The target is a bacterial PIG-L family deacetylase.

Target sequence: MKLLAIGAHYDDCVFGIPGTLLRAANQGHHVTILSVIGNYRNWAPVGEDRQDALIEGTTTLCRERGVEARFLNYQSMGVEVNESSKRAVAEVVAEEKPDVGFLLWPWDSHPDHEVVSQLSKAAFNWSGAILGEDRGIRPPRRLYYYDNGPRHTTGFEPDTFMDVEDVSSDALDWLSSLMGLALGPDIGRTAAPIEAKRVLAAYRGQSCGVRFAEAFKSFQNYPTDVLSF

Starting minibinder: SRRRRRRRIREVIALLKAYQAELKRLAENGDREEFERIKDSREYLEALYFLQAHADGDDWDFLDDFFADLKILAEFLDAFA

In silico complex, binder last:
Amino acid sequence: MKLLAIGAHYDDCVFGIPGTLLRAANQGHHVTILSVIGNYRNWAPVGEDRQDALIEGTTTLCRERGVEARFLNYQSMGVEVNESSKRAVAEVVAEEKPDVGFLLWPWDSHPDHEVVSQLSKAAFNWSGAILGEDRGIRPPRRLYYYDNGPRHTTGFEPDTFMDVEDVSSDALDWLSSLMGLALGPDIGRTAAPIEAKRVLAAYRGQSCGVRFAEAFKSFQNYPTDVLSF
Amino acid sequence: SRRRRRRRIREVIALLKAYQAELKRLAENGDREEFERIKDSREYLEALYFLQAHADGDDWDFLDDFFADLKILAEFLDAFA
């Protein structure tokens, strides 16, 4: 299958659903992360000097794990919902033609997360109409909301869970490596989001009887063919 | 209410401070089994989730420091192996 996960920042998908993406990649599925924000020059930890290294380092870390990383060029704290941004995200979705899509939960305190959630929803469901051409583009067969944890999120009530125990260590290593690209090897600063992710995954696991889980809200009700009673 | 929420936050912070002290003691003694049991326990996880969902101001500083300490303690335990 082809999976496309859309985040705002370079690390959003790797905080939210790294285990799900690793499981899919390890099974031979084509996994792509789109980060809508690719310009971090106005963000102090990165600035002009580390911008290229951030993008290249993120791409390399993802490729090492069988995941393709793509970036649009929107600026941190500068992305808006408009005709240009809708077209840019729609073009990526139209090129990728994903079977499964993942997007940020819209009720999020971070303004970039809110904007990118809206852009992602429009692109996954309406890319043909946005681009003004019929390329046989259809919405993904499955579309799921994910969140970036309770610090940002309100009203997220998941109905779908992925068991990620087998990849939990690799998922946290991936997140740690990404965080280190911007924040450096300061163990105190890069350690906090790693433990926050571990706690979130463990908390989600309690909802579905596994040690570690990643949680989703289905975009709509989806049928199953595995009911056997 | 806002007053009830602040009281609950203070109670949760007090609980987490007690866990932090115990987890440090366990890590220093190399007691990995009990250290991991606490980190996977319902009360511990619910406290951390609640605080993350309701924290403001100084609560965030406490929480960030708490998470950073836990990673360091876990790495210290790994060095016992």

All structures and binding changes here are computed predictions, not measurements.

What happens to predicted affinity when Ala53→Gln is introduced into the binder?

Result: Predicted affinity rises, making this design the current lead. Both side chains, on helix 3, only graze the target's Pro150, and binder Lys39 loses a backbone hydrogen bond to the target's Arg198. The contacts do not explain the gain.

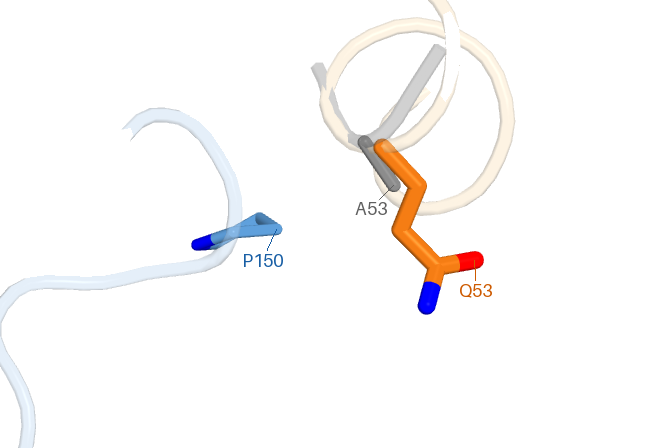
Ala53→Gln beside Pro150, with the old side chain gray, the new one orange and target residues blue. Only one of the repeated predictions is pictured each time, with dashes for its possible hydrogen bonds; some don't hold up in repeat predictions, and the text doesn't count them.

What's the likely effect of Tyr49→Phe with Lys71→Gly?

Result: Likely a loss in binding, so neither is kept. On helix 3, Phe49 retains tyrosine's contacts with the target's Pro150, Leu200 and Tyr203, but rests against Arg204 without the hydroxyl that hydrogen-bonded to it. On helix 4, glycine gives up lysine's packing against the target's Ala191 and Ile194 and may loosen the helix. Either swap could be responsible.

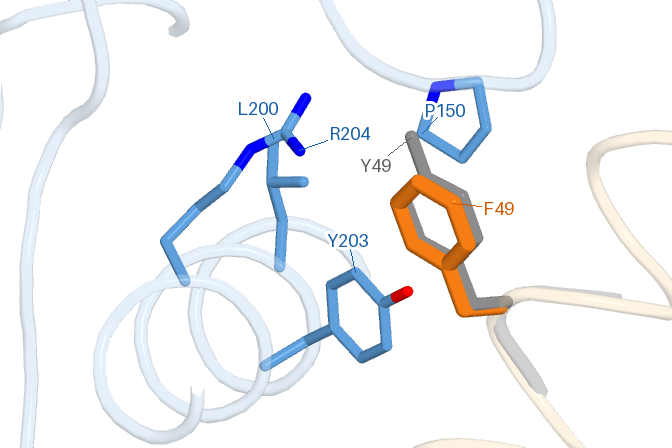
Tyr49→Phe with the target's Pro150, Leu200, Tyr203 and Arg204.

Does Leu48→Ala with Leu70→Val bring stronger predicted binding than the current lead's?

Result: Yes, stronger binding is predicted, and both carry forward. Ala48 on helix 3 still meets the target's Val199, and Val70 on helix 4 still meets its Glu195. Binder Gln53 settles against Pro150, and Lys39 regains its hydrogen bond but loses a salt bridge to Glu195. Binder Asp40 and Leu45 also shed contacts. Smaller side chains may let the helices reseat, though neither swap can be credited alone.

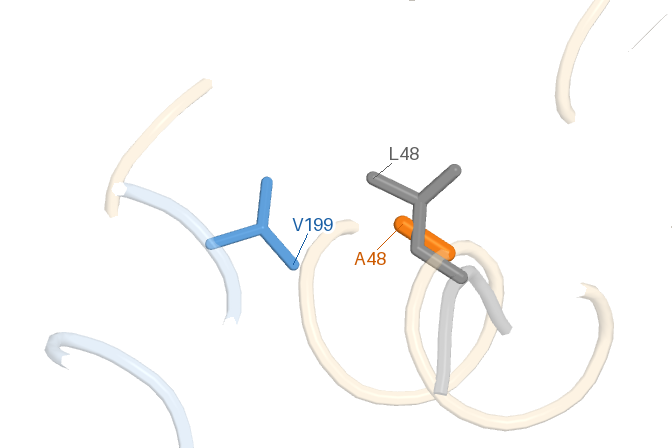
Leu48→Ala beside the target's Val199.

What verdict would you give Tyr49→Phe by itself?

Result: Neutral; predicted binding is flat, and tyrosine stays. Either ring lies against the target's Pro150, Leu200 and Tyr203, with phenylalanine also touching Arg204. The hydroxyl seems dispensable, which points to Gly71 in the earlier loss, although the lead then had a Tyr49 hydrogen bond that this one lacks.

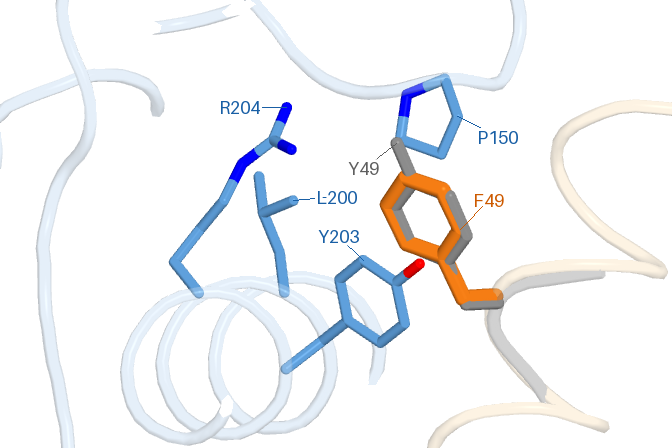
Tyr49→Phe among the target's Pro150, Leu200, Tyr203 and Arg204.

Is the Gln52→Asn design predicted to bind better, worse or the same as the current lead?

Result: The same, so it is not adopted. The shorter amide on helix 3 stays against the target's Pro150 and adds a hydrogen bond to Arg151. Binder Lys39 loses its bond to the target's Arg198, perhaps offsetting that.

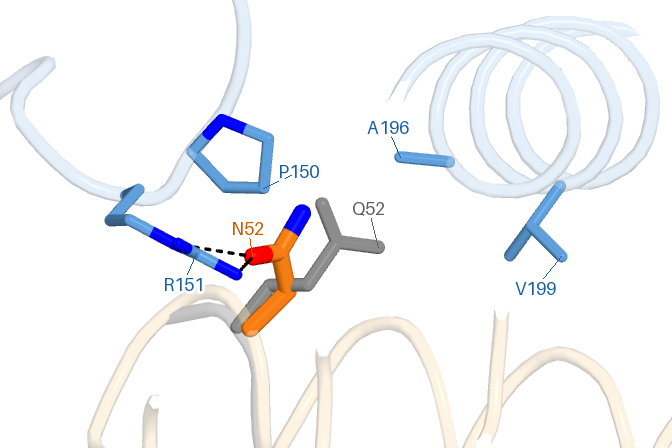
Gln52→Asn with the target's Pro150, Arg151, Ala196 and Val199.

What happens to modelled affinity with Glu46→Trp?

Result: Modelled affinity holds steady, and the lead stands. Like glutamate, the large ring on helix 3 merely brushes the target's Tyr203, suggesting a peripheral position. Binder Ala68 gains contact with the target's Gly188, while Leu45 and Phe67 lose contact with its Gln206 and Val199, respectively.

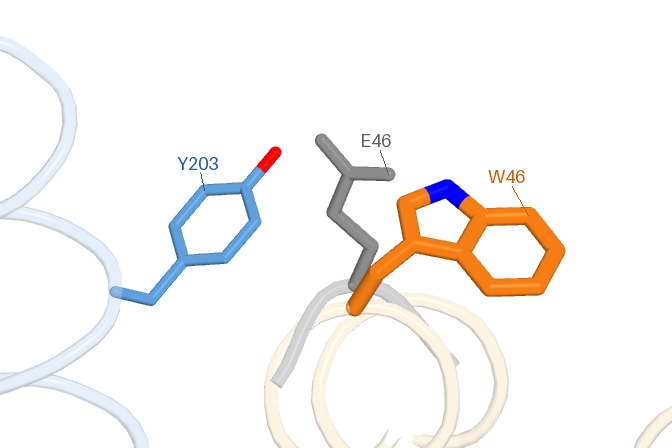
Glu46→Trp beside the target's Tyr203.

What's the likely effect of Phe67→Ile?

Result: Likely a large loss in binding, so Phe67 stays. Its ring, on helix 4, covers the target's Ala192, Glu195, Ala196 and Val199. With isoleucine, the binder cannot be placed reliably. A shorter, branched side chain probably cannot cover this patch as a flat ring does.

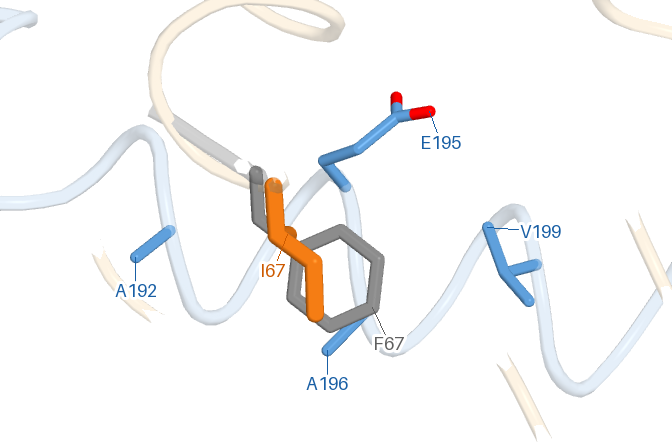
Phe67→Ile overlaid on the lead's pose, with the target's Ala192, Glu195, Ala196 and Val199.

Does combining Asp40→Met, Gln52→Met, Trp60→Leu and Ile72→Gln strengthen predicted binding?

Result: Yes, predicted binding is stronger, and this becomes the current lead. On helix 2, Met40 trades aspartate's salt bridges with the target's Arg198 and Arg211 for packing against Ala202, Arg211 and Phe212. Met52 remains against the target's Pro150 and adds a backbone-to-backbone hydrogen bond with Arg151. On helix 4, Leu60 takes over tryptophan's contact with Arg151, while position 72 stays marginal, near the target's Gly188. Binder Ala48 eases away from Val199. Burying nonpolar surface may pay better than exposed salt bridges, but the gain belongs to the set.

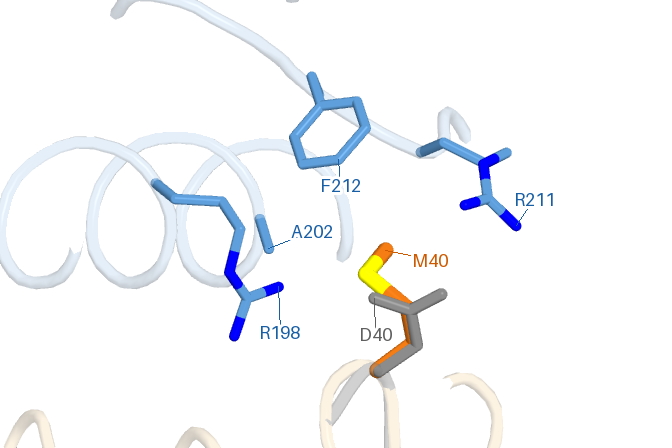
Asp40→Met with the target's Arg198, Ala202, Arg211 and Phe212.

What verdict would you give Arg8→Lys?

Result: Neutral; computed binding is flat, and Arg8 remains. This helix 1 position makes no lasting contact with the target in either form, and the charge is unchanged.

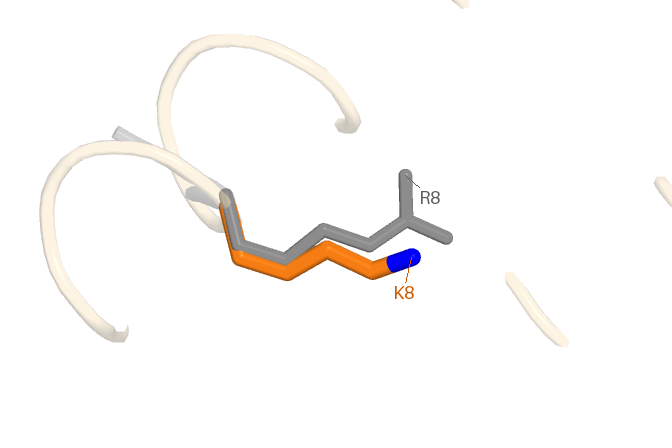
Arg8→Lys, with no target residue close enough to draw.

Is the Ala48→Arg design expected to bind better, worse or the same?

Result: Far worse in the prediction, so it is dropped. Alanine sits just within reach of the target's Val199, whereas the arginine design finds no dependable binding position. Leucine was accommodated here earlier, so the trouble is probably a long, charged side chain facing a nonpolar surface.

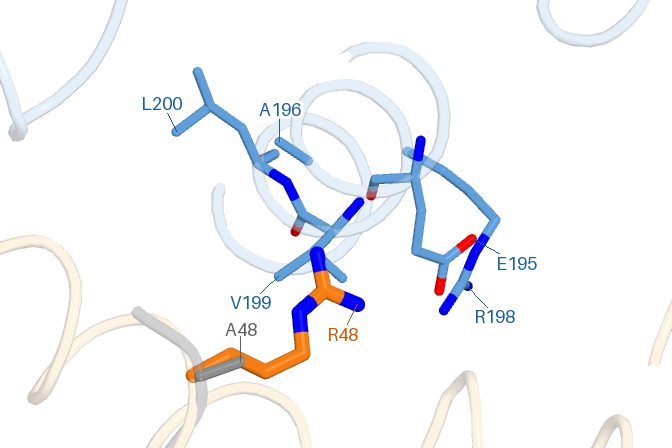
Ala48→Arg overlaid on the lead's pose, with the target's Glu195, Ala196, Arg198, Val199 and Leu200.

What happens to predicted affinity with Leu45→Ala, Ala48→Lys, Tyr49→Phe and Ala68→Val together?

Result: Predicted affinity falls sharply, and none is kept. The complex is too uncertain to read new contacts from. In the lead, Leu45 on helix 3 lies against the target's Val199, Ala202 and Gln206, and Ala68 on helix 4 meets its Ala192. Phe49 was tolerated alone, so likelier causes are lost leucine packing, another positive charge at 48 or crowding by Val68.

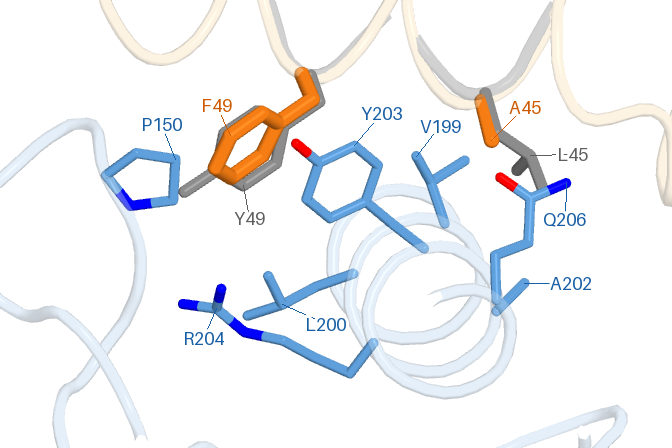
Tyr49→Phe and Leu45→Ala overlaid on the lead's pose, with target residues including Pro150, Val199, Ala202 and Tyr203.

What's the likely effect of Arg42→Pro?

Result: Likely no real change in binding, and the lead stands. Proline rests against the target's Gln206, which arginine only skims, while binder Met52 loses its packing with Pro150. Proline is probably tolerated because it falls near the start of helix 3.

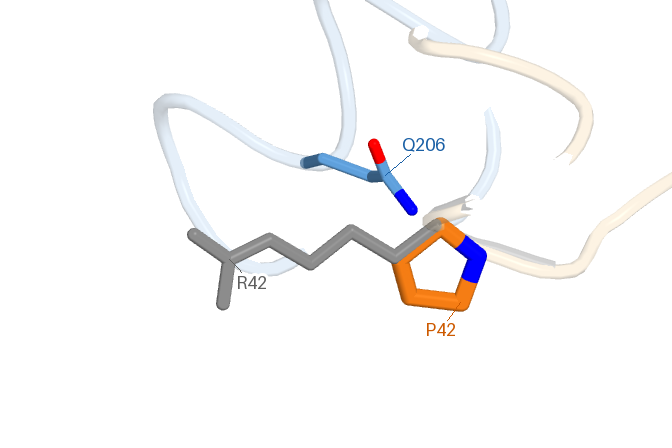
Arg42→Pro beside the target's Gln206.

Does combining Met40→Ile, Arg42→Ile, Tyr49→Arg and Ala68→Asn bring stronger predicted binding?

Result: No, predicted binding weakens greatly, and all are discarded. Ile40 loses methionine's hold on the target's Ala202, Arg211 and Phe212, only brushing Gln206, against which Ile42 now settles. Arg49 keeps the target's Tyr203 but gives up Pro150 and Leu200. Asn68 leaves Ala192, and binder Lys71 leaves Ile194. Lost nonpolar packing plausibly explains the drop, though no single swap can be blamed.

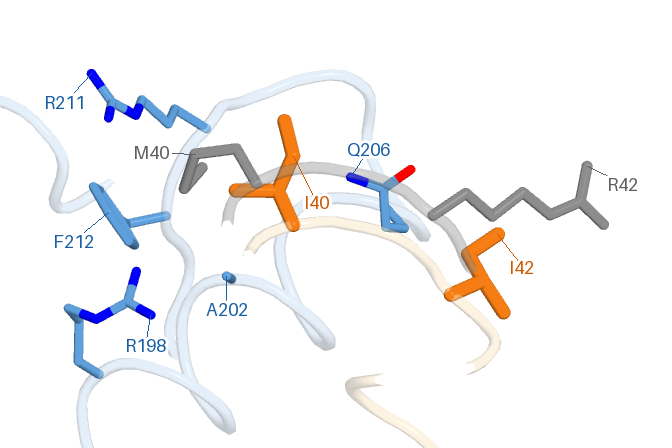
Met40→Ile and Arg42→Ile with the target's Arg198, Ala202, Gln206, Arg211 and Phe212.

What verdict would you give Lys71→Glu?

Result: Neutral; predicted binding is flat, so Lys71 stays. Glutamate preserves the packing against the target's Ala191 and Ile194 but brings like charge near Glu195, which gains a salt bridge from binder Lys39 and a hydrogen bond from binder Tyr44. Given the earlier glycine design, side-chain length may matter more here than charge.

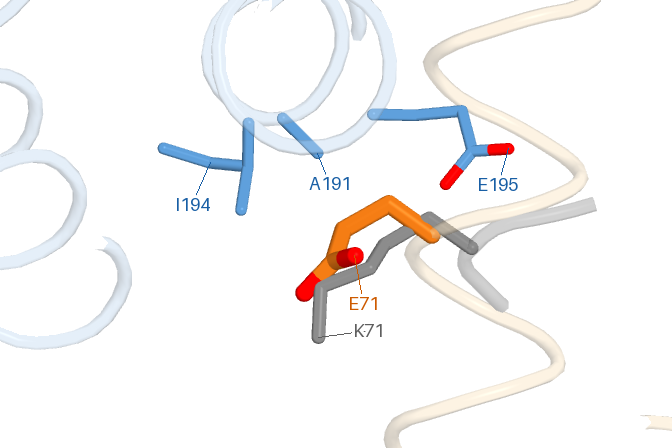
Lys71→Glu with the target's Ala191, Ile194 and Glu195.

Is the design with Ala48→Arg and Leu63→Glu predicted to bind better, worse or the same?

Result: Far worse in the prediction, and the lead is unchanged. Arg48 presses against the target's Val199, and Glu63 on helix 4 forms a salt bridge with its Arg151, which leucine hardly reached. Binder Lys39 loses its hydrogen bond to Arg198, and Ala68 its contact with Ala192. Arg48 was damaging alone, so it is the probable cause, and the new salt bridge does not rescue it.

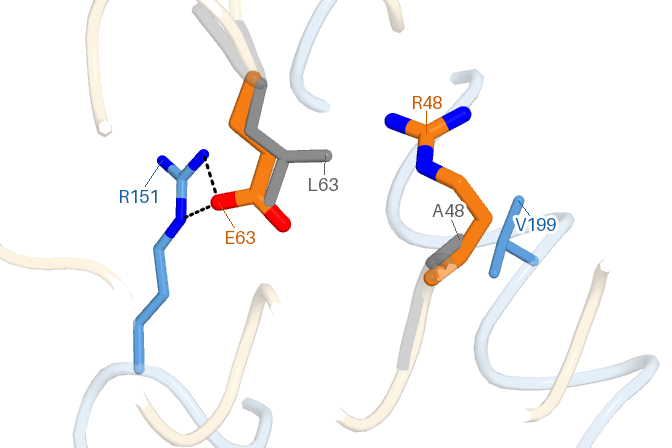
Ala48→Arg and Leu63→Glu with the target's Arg151 and Val199.

The best design overall carries Asp40→Met, Leu48→Ala, Gln52→Met, Ala53→Gln, Trp60→Leu, Leu70→Val and Ile72→Gln. It has a confidently modelled interface and is predicted to bind far better than the starting minibinder.

Final sequence: SRRRRRRRIREVIALLKAYQAELKRLAENGDREEFERIKMSREYLEAAYFLMQHADGDDLDFLDDFFADVKQLAEFLDAFA

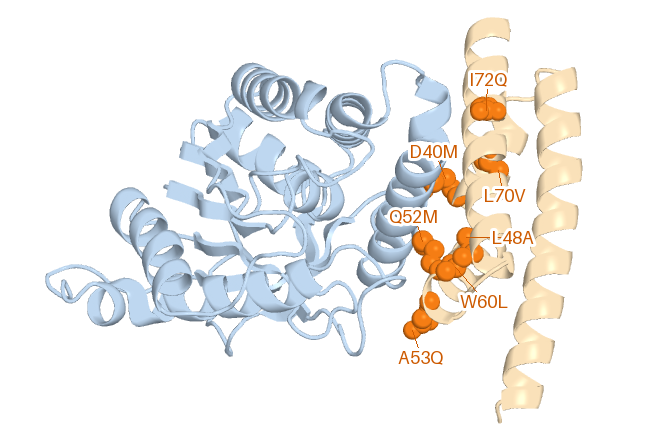
The final complex, with the target pale blue, the binder pale orange and side chains changed from the start as orange spheres.

The predictions favor nonpolar coverage of the target's helical surface from Ala191 to Gln206 and its loop at Pro150. On the binder, that means an aromatic ring at 67 and, on evidence from combined swaps, a ring at 49, leucine at 45, methionine at 40 reaching the target's Phe212, and small residues at 48 and 68. A long side chain of either charge suits 71, and valine suffices at 70.

In the best design, binder Met52, Gln53 and Leu60 meet the target's Pro150 and Arg151, with polar support from binder Asp64 to Arg151 and Lys39 to Arg198. Binder positions 8, 42 and 46 appear tolerant. The predictions disfavor arginine, and probably lysine, at 48, isoleucine at 67 and probably glycine at 71, and suggest that an added salt bridge or hydrogen bond is not enough by itself.